# Shaping an antibody against a HicA toxin

The surface this antibody covers is a patchwork of helices and loops, where greasy and aromatic side chains lie beside a run of charged ones. It belongs to a HicA family addiction module toxin from the Terrabacteria group. Every structure and outcome here is computed rather than measured, so the predicted effects on binding may be mistaken.

Target sequence: MAQRPKRATGRQLVRALERLGWRVDRTKGSHHIMRHPEFRRTTLSIPVHGNQALPIGTLMNILKDAQVDVERFNELV

Starting antibody Fv: VH: EVQLVESGGGLVQPGGSLRLSCAASGFYFEVYDMVWVRQAPGKGLEWVAFIRGYDGSTYYADTMKGRFTISRDNSKNTLYLQMNSLRAEDTAVYYCTRFQFFTLAFDVWGQGTLVTVSS VL: DIQMTQSPSSLSASVGDRVTITCSASSSVSYVYWYQQKPGKSPKPWIYRTSNLASGVPSRFSGSGSGTDFTLTISSLQPEDFATYYCQHYYRGRVTFGQGTKVEIK

The two are predicted to dock like this:
């Protein structure tokens, strides 16, 4: 049974990814650009708009790119 | 190169205590969840304990309740298992293994360390 | 905790045979994982998330299933496939292994 991700702001997603070793490398506009020391060719772009929750599609695409299982993400937020 | 090396096994009498260590190298240890799994001679794999990298939360198989403590020292890249009140049925090879956060598989295993509990 | 029951506990088969190992969960699970272990060696990840082969696993292996019933299949058994296979489930920090299926040469 596939789980749905919890709703999360960009800030909450950044914090969850940091807990998995991703680090903000730089910001570009409202986006936090993140890198991981073990996935050096992959970068993530996380929109951060105050307390506004990410659209579900955006959240799912970022989790897919980060290779983070939804169940694991829900444990981190 | 990613490696896990267990140590600290040996012969111990029933009721005794033993601390196992697992030295990790070649990866960013502190972000990975780590696990102890054991295997009695001629028997199957049995989960013992799980510790998260992020917050250090711990989980135990019900059969180990209250007797075993999993811990980690991220500054030393080392995982530990403190075993108290040992019984003959705790005799097994003890493996440490790494929980891969994106596959959710146990992707790296040590060679194991033998614990023998007998009079 | 969810119990994982493998069937059969052991089997004998000839090189070239099609082999199927089943793993049944006591309640519905999202994924199962499979490990191969040879005598005197540590287990190796074999199949993750039910159907994805781990790196280096030959294509004659496949995994399938959903809900409570999962399988590992070897389409044409090879000499190096004689081993014990374990299914495993993870949920929120808790882990359960099946009891194992030993595959032996006939």
């Amino acid at each position: 049974m596939a789980q749905r991700p919890k709703r999360a702001t960009g800030r909450q997603l950044v914090r969850a990814l940091e807990r998995l070793g991703w680090r903000v490398d730089r910001t570009k506009g409202s986006h936090h650009i993140m890198r991981h020391p073990e996935f050096r060719r992959t970068t993530l772009s996380i929109p951060v708009h105050g307390n506004q929750a990410l659209p579900i599609g955006t959240l799912m695409n970022i989790l897919k790119d980060a290779q983070v299982d939804v169940e694991r993400f829900n444990e981190l937020v | 190169e990613v490696q896990l090396v267990e140590s600290g096994g040996g012969l111990v009498q029933p009721g005794g205590s033993l601390r196992l260590s697992c030295a990790a190298s070649g990866f960013y240890f502190e972000v990975y969840d780590m696990v102890w799994v054991r295997q009695a001679p001629g028997k199957g794999l049995e989960w013992v304990a799980f510790i998260r990298g992020y917050d250090g939360s711990t989980y135990y198989a019900d059969t180990m309740k209250g007797r075993f403590t999993i811990s980690r020292d991220n500054s030393k890249n080392t995982l530990y298992l403190q075993m108290n009140s040992l019984r003959a049925e705790d005799t097994a090879v003890y493996y440490c293994t790494r929980f891969q956060f994106f596959t959710l598989a146990f992707d790296v295993w040590g060679q194991g360390t033998l614990v023998t509990v007998s009079s | 905790d969810i119990q994982m029951t493998q069937s059969p506990s052991s089997l004998s088969a000839s090189v070239g045979d099609r082999v199927t190992i089943t793993c049944s969960a006591s309640s519905s699970v999202s994924y199962v994982y499979w490990y191969q272990q040879k005598p005197g060696k540590s287990p190796k990840p074999w199949i993750y998330r039910t159907s994805n082969l781990a790196s280096g696993v030959p294509s004659r292996f496949s995994g399938s299933g959903s809900g409570t019933d999962f399988t590992l299949t070897i389409s044409s058994l090879q000499p190096e496939d004689f081993a014990t296979y374990y299914c495993q489930h993870y949920y929120r920090g808790r882990v359960t292994f099946g009891q194992g299926t030993k595959v032996e040469i006939k």

Numbering runs sequentially along each chain. Antibody residues are marked VH or VL, and the rest belong to the target. Each round alters the baseline, the best design so far.

## VH Y32D

What is the verdict on VH Y32D in CDR-H1: help, hindrance or neither? A hindrance, by prediction.

VH Tyr32 rests against Glu38, in a target loop, and hydrogen bonds to it. Aspartate removes the ring and brings a negative charge toward another, which probably explains the setback. The variant cannot be placed confidently on the target, so its contacts are unknown.

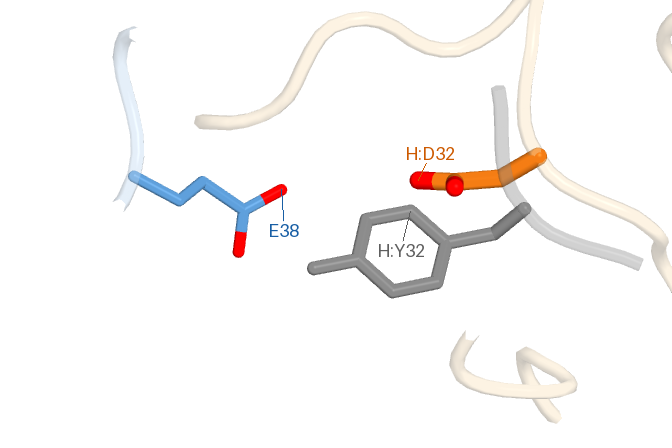
VH Y32D beside target Glu38, with the old side chain gray, the new one orange and the target's residues blue. Here and below, any dashes link polar atoms that lie close in one sampled model; only those that persist from model to model count as bonds in the text.

## VL Y90M and Y91V

Might VL Y90M with Y91V, both in CDR-L3, bind more poorly? Yes, poorer binding is expected.

VL Tyr90 hydrogen bonds to Glu75 on a target helix, while VL Tyr91 only grazes Glu71. Neither replacement has a hydroxyl or a ring to offer these acids. No reliable pose emerges, and the blame cannot be divided between the changes.

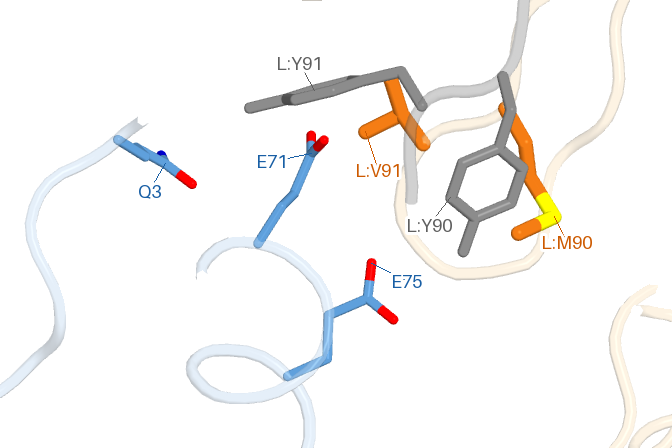
VL Y90M and Y91V with target Gln3, Glu71 and Glu75.

## VH Y54R

Consider VH Y54R in CDR-H2. Does it raise, lower or preserve binding? It lowers predicted binding.

VH Tyr54 lies against the helical Arg19 and against Leu76. An arginine here would trade a flat ring for a positive charge next to Arg19. Repulsion is a reasonable guess, though the modelled complex is too uncertain to show it.

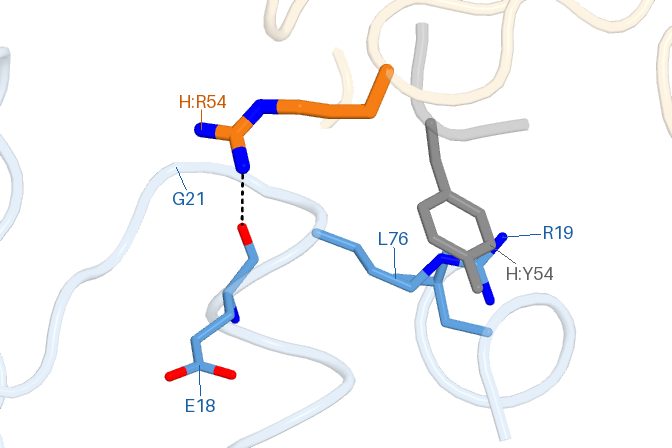
VH Y54R with target Glu18, Arg19, Gly21 and Leu76.

## VH Q100P

Can VH Q100P in CDR-H3 be regarded as beneficial? Yes, it is predicted to help, and it joins the baseline.

Neither glutamine nor proline keeps steady contact with the target. Next door, however, VH Phe101 gains contact with His36, while VH Val31 leaves Leu20 and VL Arg49 loses its salt bridge to Asp69. These shifts do not clearly explain the gain. Proline restricts the backbone, so it may hold the loop in a useful shape.

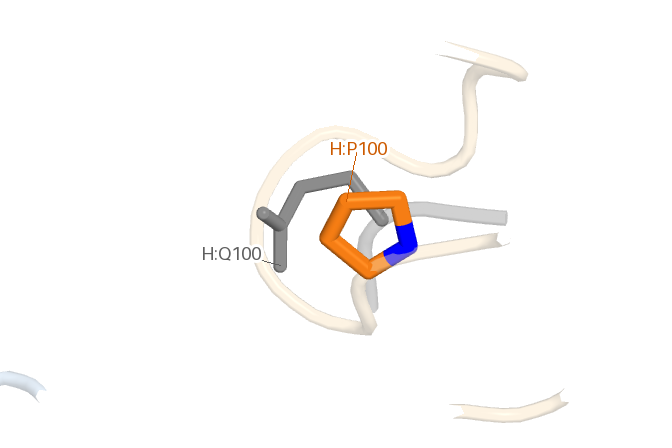
VH Q100P, with no target residue near enough to draw.

## VH F101R

What should we expect VH F101R in CDR-H3 to do to binding? Probably weaken it.

VH Phe101 nestles among Leu20, His36, Phe39 and Val68, a largely hydrophobic patch. Burying arginine there would mean stripping water from its charge, a likely cost. The variant has no dependable pose, and phenylalanine stays.

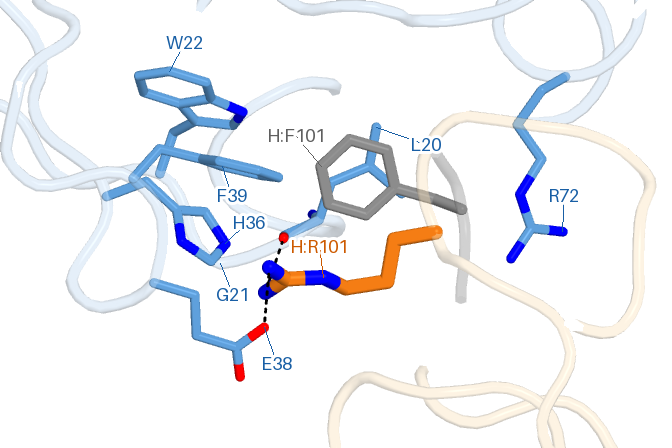
VH F101R with target residues including Leu20, Trp22, His36 and Phe39.

## VH Y54H

Is VH Y54H in CDR-H2 a help, a hindrance or neither? Neither, the prediction says, so the baseline stands.

Histidine still lies against Arg19 and Leu76, but lacks the hydrogen bond that tyrosine makes to Arg19 in this baseline. Elsewhere, VH Tyr28 picks up Gly21 and Arg23, VH Val31 regains Leu20, and VH Phe101 loses His36. Set beside the arginine result, this suggests that a mostly uncharged ring is enough here.

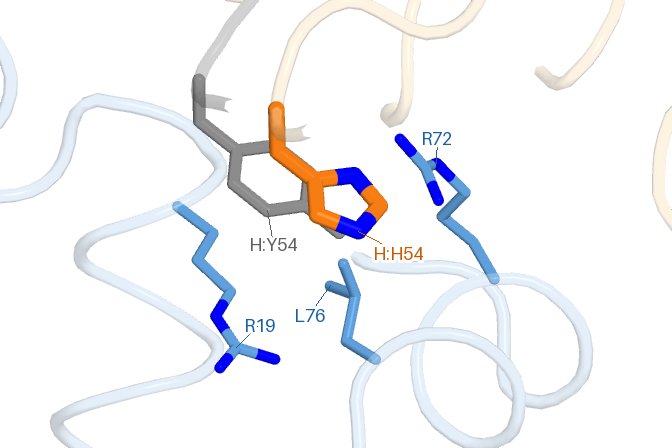
VH Y54H with target Arg19, Arg72 and Leu76.

## VL Y90G

Would VL Y90G in CDR-L3 be expected to bind more poorly? No, binding should be similar, and the change is not kept.

Glycine gives up both the packing and the hydrogen bond with Glu75. Meanwhile VH Val31 reaches His36 and VL Arg49 recovers Asp69, perhaps compensating. Since the tyrosine is dispensable here, its lost hydrogen bond alone is unlikely to explain the earlier result for VL Y90M with Y91V.

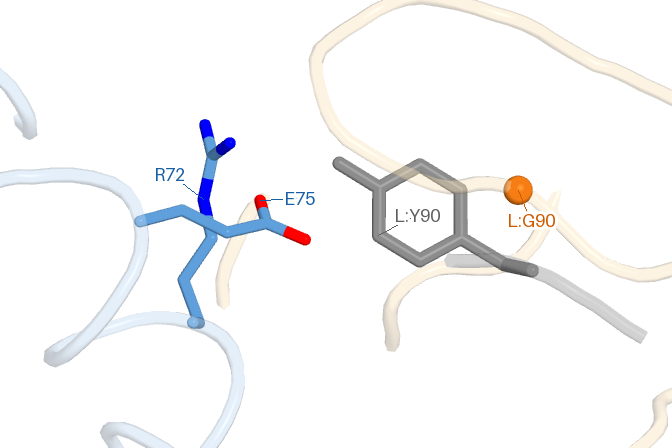
VL Y90G with target Arg72 and Glu75.

## VH Y28G and L104I

Take VH Y28G in CDR-H1 with L104I in CDR-H3. Is binding raised, lowered or preserved? Preserved, as modelled, so neither is carried forward.

VH Tyr28 touches Pro37 and makes a backbone hydrogen bond with Glu38; glycine keeps neither. VH Ile104 sits against Asp69 just as leucine does. New contacts may offset the loss: VH Arg98 pairs with Glu38, VH Val31 meets Leu20, and VH Phe101 meets Gln67.

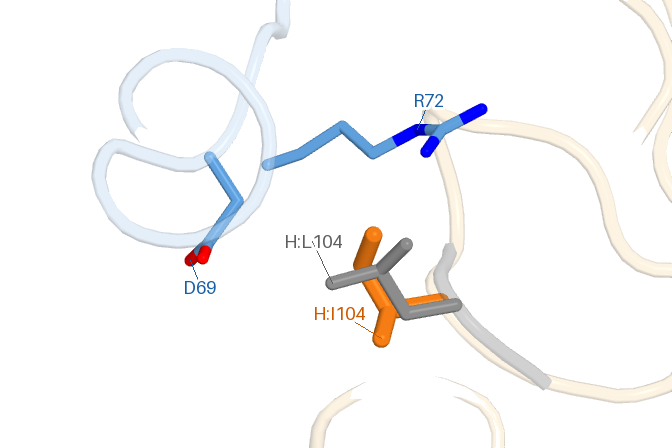
VH L104I with target Asp69 and Arg72.

## VH V31W and Y54Q

Can VH V31W in CDR-H1 with Y54Q in CDR-H2 be counted as beneficial? No, the pair is predicted to be highly detrimental.

VH Val31 sits against Gly21, where a bulky tryptophan may not fit. Glutamine removes the ring that lies on Arg19 and Leu76. Either change could be responsible, and there is no trustworthy pose to inspect.

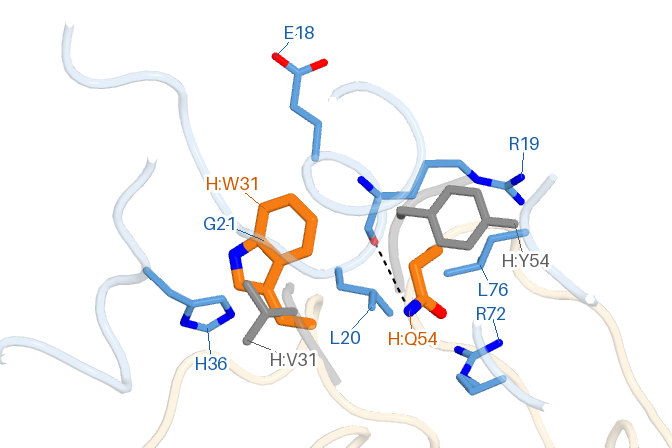
VH V31W and Y54Q with target residues including Arg19, Leu20, Gly21 and Leu76.

## VL S30A

What is VL S30A in CDR-L1 likely to do to binding, if anything? Probably nothing, and serine stays.

Alanine drops the hydroxyl that bonds to the backbone of Met1 and makes no lasting contact of its own, while VL Arg49 regains Asp69. Chain ends are often mobile, so a bond to the target's first residue may be worth little.

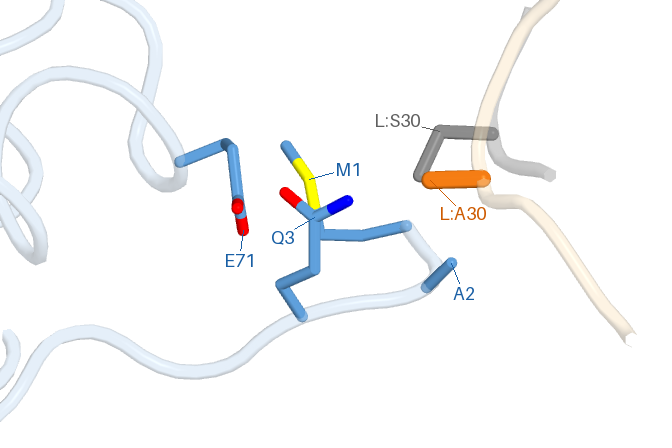
VL S30A with target Met1, Ala2, Gln3 and Glu71.

## VH F102V

Does VH F102V in CDR-H3 help, hinder or do neither? It is predicted to hinder severely.

VH Phe102 leans on Phe39 in a target loop, one aromatic ring against another. Valine is hydrophobic too, but much shorter and not flat. The complex can no longer be modelled with confidence, which suggests that reach and shape matter here as well as greasiness.

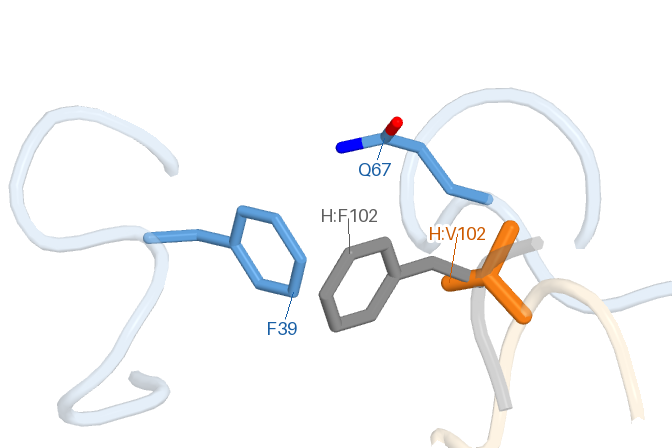
VH F102V with target Phe39 and Gln67.

## VH F101W and VL Y31T

Might VH F101W in CDR-H3 with VL Y31T in CDR-L1 bind more poorly? No, it should bind better, and both changes enter the baseline.

VH Trp101 keeps the contacts with Leu20, His36, Phe39 and Val68, and adds a hydrogen bond to the backbone of Ala66, something a phenylalanine side chain cannot donate. VL Thr31 gives up tyrosine's hydrogen bond to Asp69 and has no steady partner. VH Val31 shifts from Gly21 to Leu20. The larger ring is a tempting explanation, but neither change is tested alone.

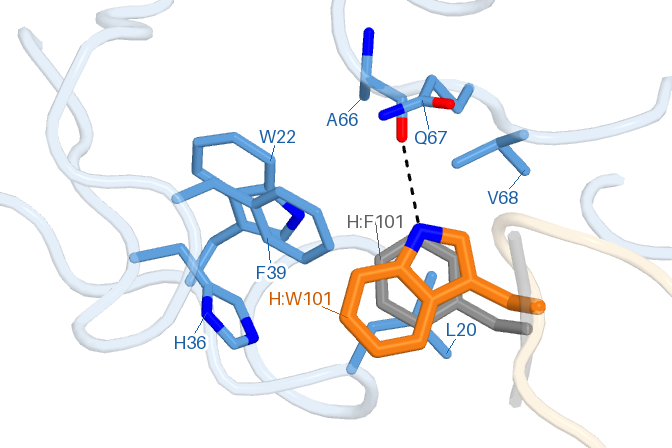
VH F101W with target residues including Leu20, His36, Phe39, Ala66 and Val68.

## VH Y28R and Y32S

Consider VH Y28R with Y32S, both in CDR-H1. Does binding rise, fall or hold? It falls in the prediction.

VH Tyr28 hydrogen bonds to Arg23, on a target strand, and through its backbone to Glu38. Arginine loses these bonds and sets its charge against Arg23, while VH Ser32 loses tyrosine's hold on Glu38. VH Trp101 also slips from His36 and Ala66, bonding to the Leu20 backbone instead. VH Arg98 and Phe102 pick up Glu38, apparently without making up the difference. Either change could account for the decline.

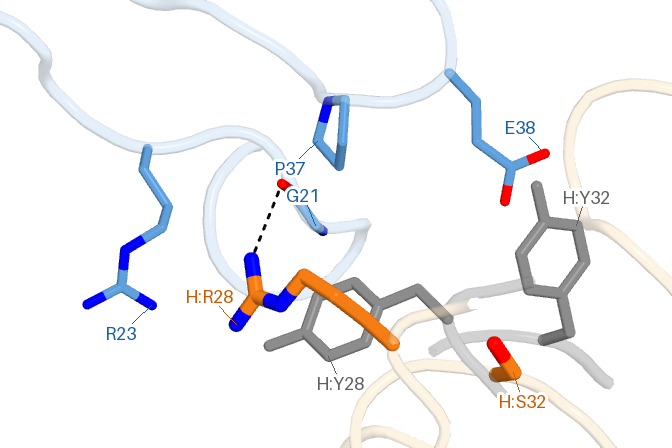
VH Y28R and Y32S with target Gly21, Arg23, Pro37 and Glu38.

## VH D33E and R52Y

Is VH D33E in CDR-H1 with R52Y in CDR-H2 beneficial? No, it is computed to be detrimental.

VH Glu33 keeps the salt bridge to Arg72. VH Tyr52 rests on Arg72, removing a like-charge pairing, but exchanges arginine's salt bridge to Glu75 for a hydrogen bond. Elsewhere, VH Trp101 loses its Ala66 bond, VL Arg92 nears the positive Lys6, and VL Ser30 bonds to Glu71. The lost salt bridge may outweigh the relief, though the longer acid could also be at fault.

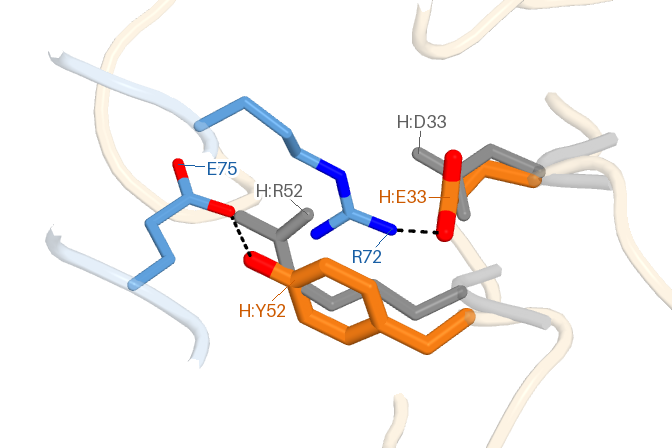
VH R52Y and D33E with target Arg72 and Glu75.

## VL T31R

What would you expect VL T31R in CDR-L1 to do to binding? Probably strengthen it, so it joins the baseline.

Where threonine has no steady contact, arginine forms salt bridges with Asp69 and Glu71. Its length and charge seem well matched to this acidic stretch. VL Arg49 also regains Asp69, and VH Trp101 meets Arg72. The predicted gain comes despite VH Trp101 losing its Ala66 bond, VL Tyr91 leaving Glu71, and VL Arg92 approaching Lys6.

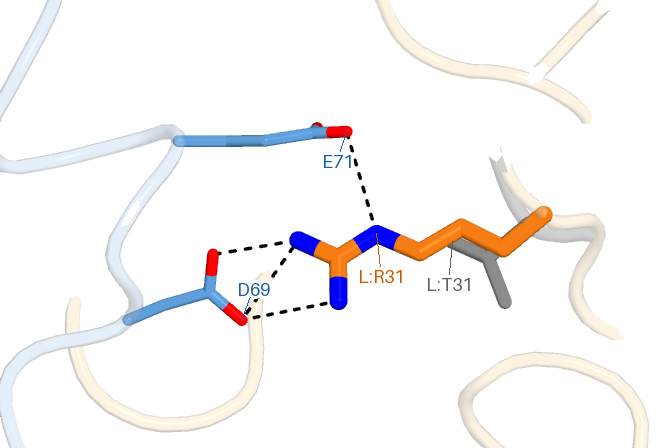
VL T31R with target Asp69 and Glu71, the old binder laid onto the new pose.

## VH Y32F and VL R49K

What is the verdict on VH Y32F in CDR-H1 with VL R49K in CDR-L2? A large predicted hindrance.

VH Phe32 still touches Glu38 but has no hydroxyl to bond with it. VL Lys49 keeps the salt bridge to Asp69. VH Trp101 loses Arg72, while VH Val31 gains Gly21 and VL Arg92 gains Glu75. The missing hydroxyl is a suspect, since every variant replacing VH Tyr32 fares worse. Still, lysine may contribute, and the contacts hardly explain so large a drop.

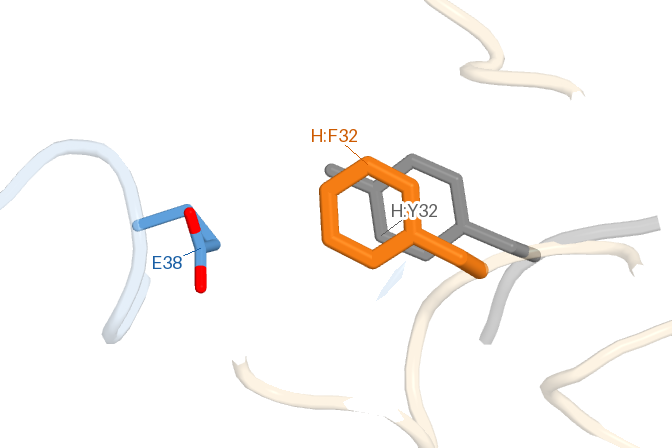
VH Y32F beside target Glu38.

## What this target wants

The best design carries VH Q100P, VH F101W and VL Y31R, the last reached by way of threonine. It is predicted to bind far better than the start, with moderate confidence in the modelled interface.

Final antibody Fv: VH: EVQLVESGGGLVQPGGSLRLSCAASGFYFEVYDMVWVRQAPGKGLEWVAFIRGYDGSTYYADTMKGRFTISRDNSKNTLYLQMNSLRAEDTAVYYCTRFPWFTLAFDVWGQGTLVTVSS VL: DIQMTQSPSSLSASVGDRVTITCSASSSVSRVYWYQQKPGKSPKPWIYRTSNLASGVPSRFSGSGSGTDFTLTISSLQPEDFATYYCQHYYRGRVTFGQGTKVEIK

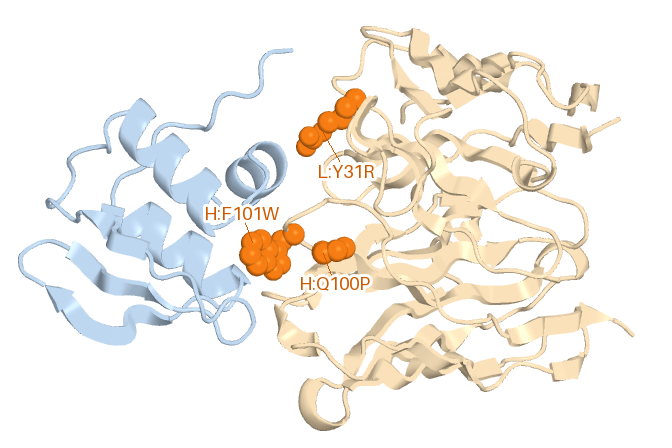
The whole final complex, target pale blue and antibody pale orange, with side chains that differ from the start as orange spheres.

The predictions favor an aromatic center in CDR-H3: a large ring at VH 101 for the patch around Leu20, Trp22, His36, Phe39 and Val68, phenylalanine at VH 102 against Phe39, and proline just before them. They also favor tyrosine at VH 32 for Glu38 and a ring at VH 54 for Arg19.

Around that center, they favor complementary charges. VL Arg31 meets Asp69 and Glu71, VL Arg49 meets Asp69, VH Asp33 meets Arg72, and VH Arg52 meets Glu75, though only VL Arg31 is tested alone. The hydrogen bonds from VL Ser30 and VL Tyr90 appear optional.

The changes to avoid, on these predictions, are putting a charge into the hydrophobic patch, shrinking VH Phe102, and placing like charges beside Glu38 or Arg19.